# An antibody Fv against Arabidopsis NERD, one replacement at a time

The starting design was a 225-residue antibody Fv seated across helices and a loop of zinc finger CCCH domain-containing protein 19 (NERD) from Arabidopsis thaliana. All structures and binding effects described here were computed, and none is an experimental finding.

Target sequence: SDETMEWASKELLDLVVHMRRGDRSFLPMLEVQTLLLAYIKRYNLRDPRRKSQVICDSRLQNLFGKSHVGHFEMLNLLDSHFLK

Starting design: VH: QVQLVESGGGVVQPGRSLRLSCTASGFTFNDYDMHWVRQAPGKGLEWVAAISHDGRDKYYADSVKGRFTISRDNSKNILFLQMDSLRLEDTAVYYCAREDWADAFDIWGQGTLVTFSS VL: DIQMTQSPSSVSASVGDRVTITCRASQGIYSWLAWYQQKPGKAPKLLIYDASSLQSGVPSRFSGSGSGSDFTLTISSLQPEDFATYYCQQTNVFPHTFGGGTKVEHK

The prefixes H: and L: mark the heavy and light chains, and unprefixed residues belong to the target. Numbering is sequential along each chain.

H:W101, in CDR-H3, lay among the hydrophobic L37, I40, V54 and M74, while CDR-H2 and L:F94 gathered around F72. The light chain covered the helical stretch from L30 to K41. Salt bridges joined H:D103 to R46 and L:D50 to K41. Each mutant was compared with the baseline, the best design up to that point.

## L:Y30V

L:Y30, in CDR-L1, rested against T34 and A38. With valine in its place, predicted binding held steady, and the baseline was kept.

Valine reached only T34. L:W32 lost its packing against K41, while the heavy chain gained contacts with R50. The tyrosine's reach to A38 therefore seemed dispensable.

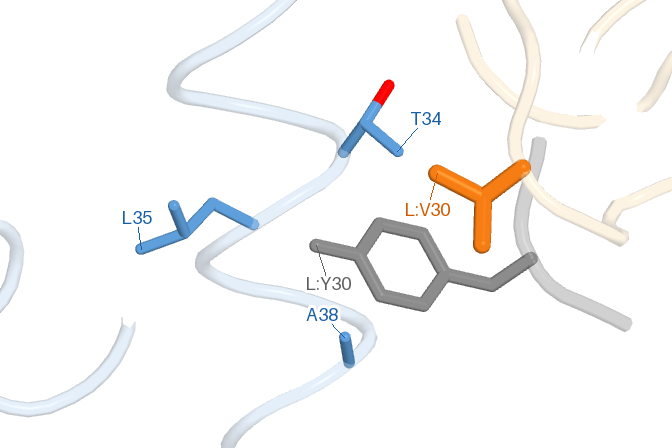
L:Y30V beside T34, L35 and A38, with the old side chain gray, the new one orange and target residues blue. Each close-up shows one of several predicted models, with close polar atoms joined by dashes; only those that persist from model to model count as bonds in the text.

## H:H53Y

H:H53, in CDR-H2, packed against S52 and hydrogen-bonded to it. If tyrosine took its place, the prediction ran, the baseline would be far outperformed. This mutant became the baseline.

Tyrosine kept the packing on S52 and extended to Q53, where it formed a hydrogen bond. H:D31 also came against R50. The larger aromatic ring probably covered this patch more fully.

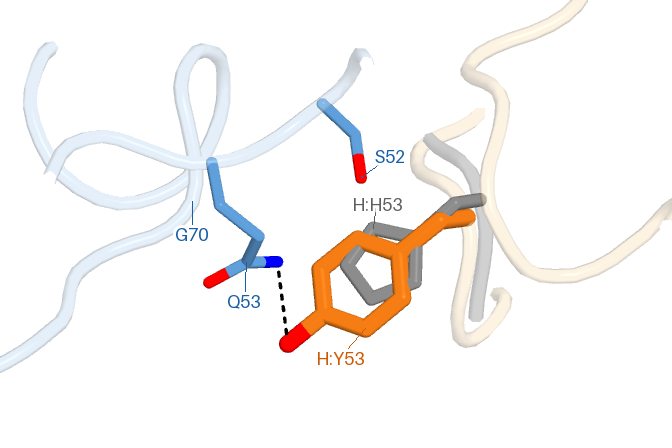
H:H53Y with S52, Q53 and G70.

## H:D33E

H:D33, in CDR-H1, lay against S52 and F72. Lengthening it to glutamate amounted to a large downgrade in predicted binding, and the replacement was discarded.

The mutant could not be placed reliably on the target, leaving no contacts to interpret. Since the charge was unchanged, the extra methylene may have been too much for a confined site.

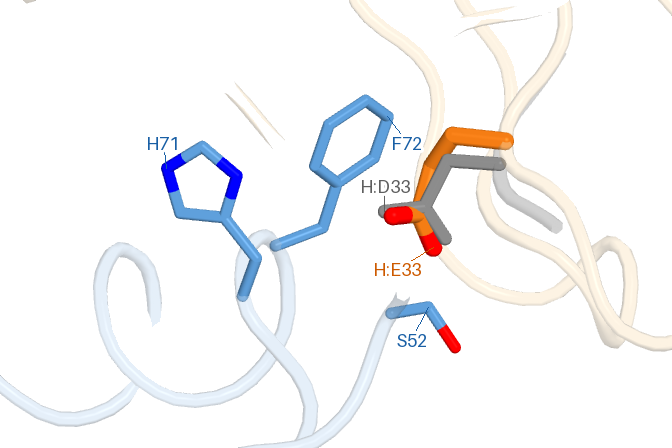
H:D33E with S52, H71 and F72.

## H:E99N

H:E99, in CDR-H3, formed a hydrogen bond with H71. Introduced here, asparagine compromised the predicted affinity, so glutamate stayed.

Asparagine lost that bond and only grazed F72. H:W101 lost contact with L37 and I40, and H:D31 with R50, although H:D57 gained packing on E73. Removing a negative charge near the target's basic loop may have contributed to the decline.

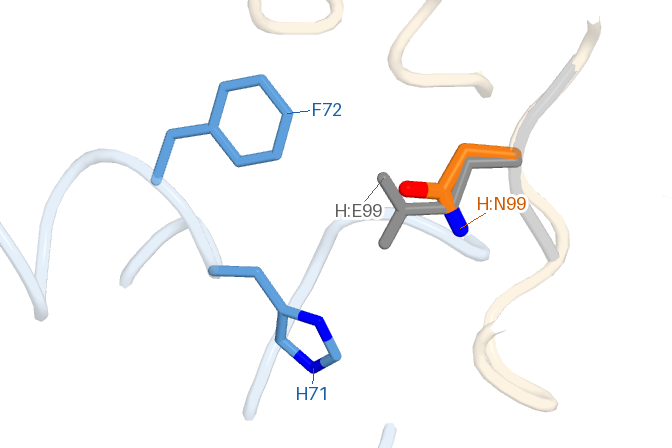
H:E99N with H71 and F72.

## L:H96S

L:H96, in CDR-L3, had no lasting contact with the target. With serine there, modelled binding was about the same, and the baseline stood.

Serine also stayed clear of the target. H:W101 shifted a hydrogen bond from the backbone of Q53 to that of S52, and L:V93 left Q33. The histidine ring apparently contributed little.

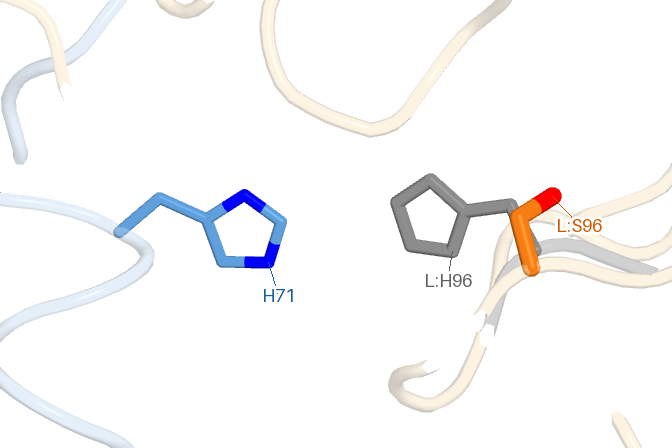
L:H96S with H71.

## L:G28H

L:G28, in CDR-L1, only brushed T34. If it became histidine, the baseline was expected to be roughly matched, so glycine was retained.

Histidine likewise only brushed T34. Elsewhere, K41 gained a salt bridge with H:D103 and packing with L:D50 but lost its hydrogen bond to L:S31, and L:Y30 reached L35. The position was probably too peripheral for a larger side chain to help.

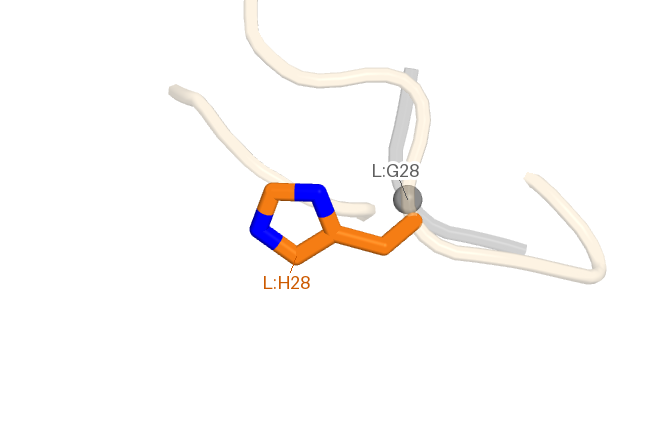
L:G28H, with no target residue near enough to be drawn.

## H:E99D

H:E99, still hydrogen-bonded to H71, was next shortened to aspartate. The replacement was a large upgrade to computed binding and joined H:H53Y in the baseline.

Aspartate gave up the H71 bond and made only glancing contact with K51 and F72, but its neighbour H:D100 gained a salt bridge with K51. A shorter acid may have let CDR-H3 settle against the basic loop. Asparagine, of similar size, had fared worse, which suggested that charge and length mattered together.

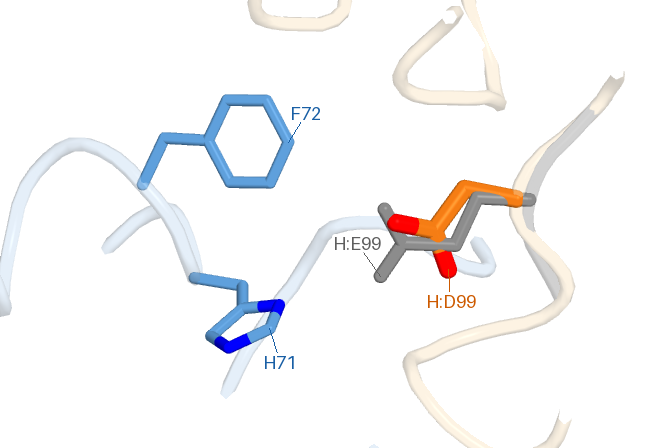
H:E99D with H71 and F72.

## L:H96F

In the new baseline, L:H96 still made no consistent target contact. Phenylalanine at this position conserved the predicted affinity and was not adopted.

Its ring just reached H71, presumably too lightly to add useful packing.

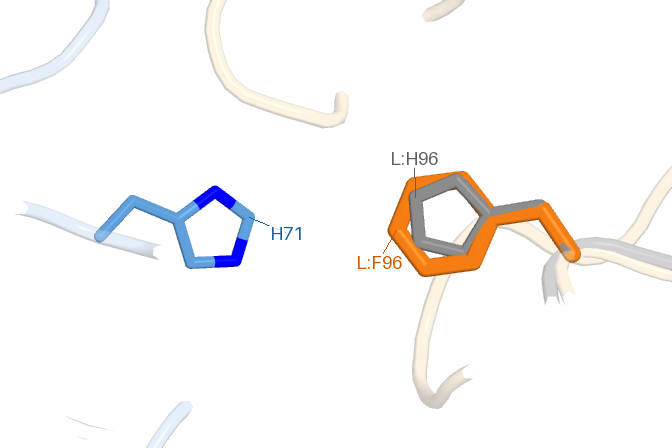
L:H96F with H71.

## H:N30M

H:N30, in CDR-H1, hydrogen-bonded to R50 through its backbone. With methionine in its place, predicted binding hardly moved, and the baseline was unchanged.

Methionine only skimmed R50. H:W101 lost its packing on L37, and L:Q27 a hydrogen bond to T34. The contacts did not explain why these losses cost so little.

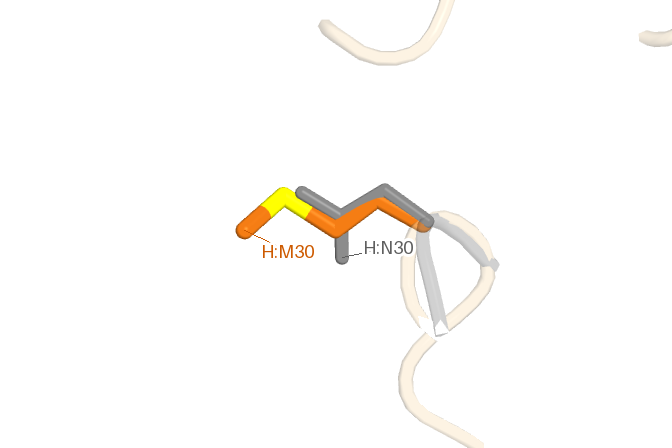
H:N30M, with no target residue near enough to be drawn.

## L:H96W

L:H96, which stood apart from the target, was next replaced by tryptophan. If this replacement went ahead, the mutant was predicted to bind about as well as the baseline, so histidine remained.

The indole packed against H71, but L:Q27 lost its hydrogen bond to T34, L:N92 its packing on T34, and L:V93 its contact with L30. The local gain may have been offset along the helix.

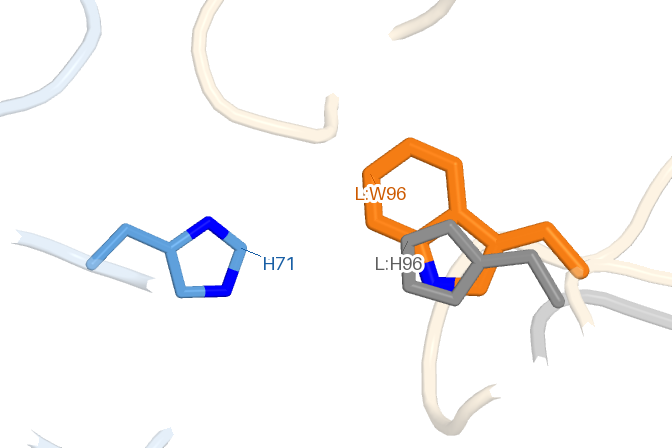
L:H96W with H71.

## L:H96Y

The same L:H96, still without a steady partner on the target, was changed to tyrosine. This counted as a slight upgrade to predicted binding and was carried into the baseline.

Tyrosine grazed H71, as phenylalanine had. Its hydroxyl may have suited the surroundings a little better, but no new hydrogen bond to the target appeared to account for the small gain.

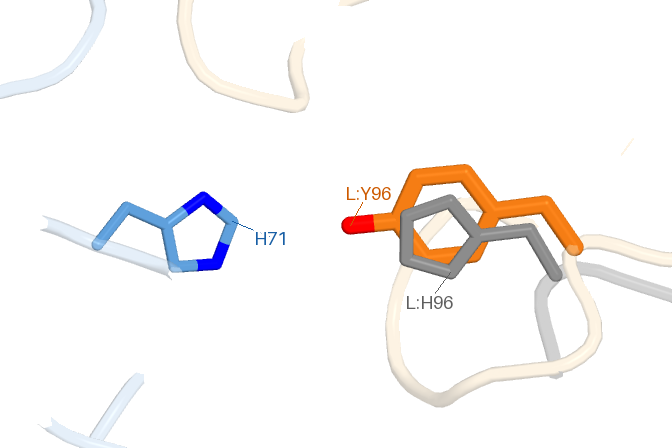
L:H96Y with H71.

## H:Y53L

H:Y53 now lay against R50, S52 and Q53. Introduced in its place, leucine severely compromised the modelled affinity, and tyrosine was kept.

Leucine touched only R50, which lost its hydrogen bond with H:N30 and its packing and salt bridge with H:D31. New contacts from H:D33 to S52 and from H:Y59 to L75 and N76 did not compensate. Since histidine had also ranked far below tyrosine, the site seemed to prefer a long aromatic side chain that reached Q53.

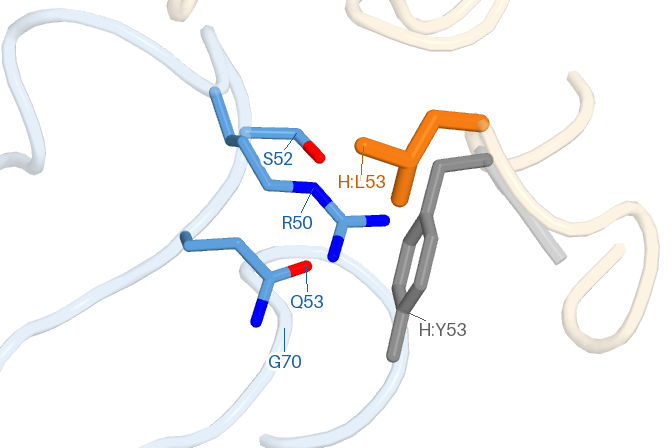
H:Y53L with R50, S52, Q53 and G70.

## H:D33V

H:D33 still packed against S52 and F72. With valine there, predicted binding weakened sharply, and aspartate stayed.

As with glutamate, no dependable bound structure emerged. Valine removed the charge and added a branch beside the backbone. Together, the two mutants suggested that the site needed aspartate's particular shape, and perhaps its charge.

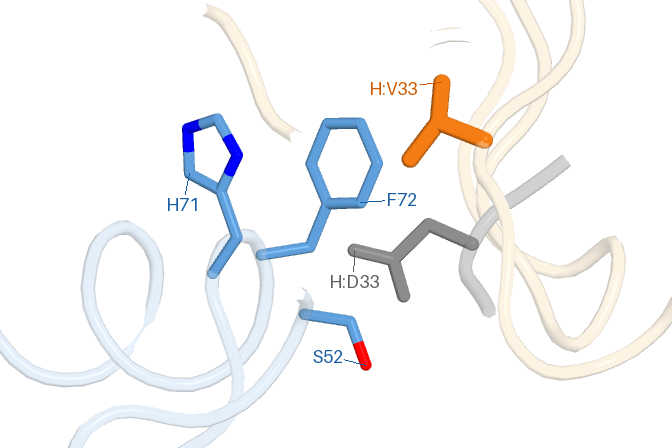
H:D33V with S52, H71 and F72.

## H:D103Q

H:D103, in CDR-H3, formed a salt bridge with R46. If glutamine replaced it, binding was expected to be on a par with the baseline, which was retained.

Glutamine packed against R46 without the charge pairing. R46 also lost its hydrogen bond to the H:W101 backbone and its packing with L:W32. This salt bridge apparently gave little net benefit, perhaps because the cost of desolvating the charges offset their attraction.

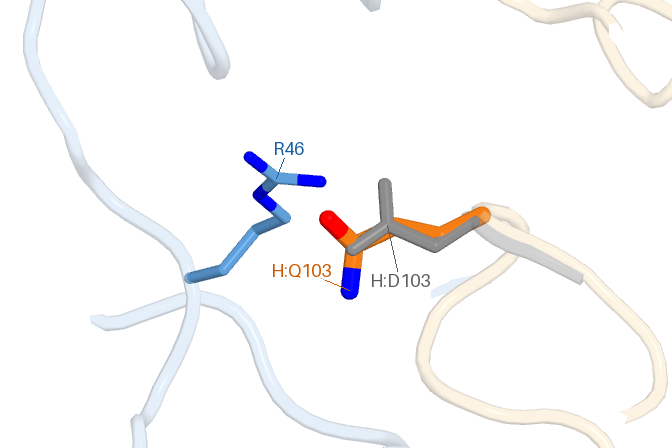
H:D103Q with R46.

## H:H53Y/H:E99D/L:H96Y

The best design of the series carried H:H53Y/H:E99D/L:H96Y. It was predicted to bind far better than the starting design, and its interface was modelled with confidence.

Final design: VH: QVQLVESGGGVVQPGRSLRLSCTASGFTFNDYDMHWVRQAPGKGLEWVAAISYDGRDKYYADSVKGRFTISRDNSKNILFLQMDSLRLEDTAVYYCARDDWADAFDIWGQGTLVTFSS VL: DIQMTQSPSSVSASVGDRVTITCRASQGIYSWLAWYQQKPGKAPKLLIYDASSLQSGVPSRFSGSGSGSDFTLTISSLQPEDFATYYCQQTNVFPYTFGGGTKVEHK

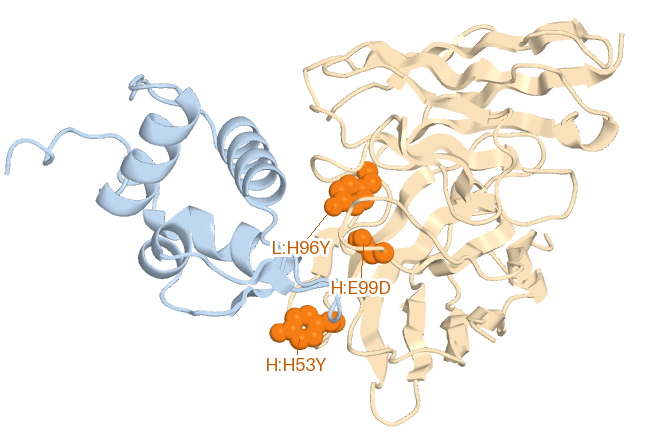
The final complex, with the target pale blue, the binder pale orange and the side chains that differ from the start as orange spheres.

## What the target wanted from a binder

The predictions favored a binder with H:W101 set against L37, I40 and V54, and with H:D33, H:Y59 and L:F94 among the residues surrounding F72. These three aromatic residues were never replaced, so their importance was inferred from contacts alone.

The largest predicted effects came from the heavy chain, facing the stretch from R50 to Q53 and the nearby H71 and F72. There the preference was for a long aromatic side chain, H:Y53, and two short acids, H:D33 and H:D99, with H:D100 paired to K51. L:Y96 added a slight advantage at an otherwise tolerant position, while L:G28, L:Y30, H:N30 and H:D103 each accepted the one replacement tried.

The choices to avoid, by these predictions, were histidine or leucine in place of H:Y53, glutamate or valine in place of H:D33, and a longer acid or a neutral amide in place of H:D99.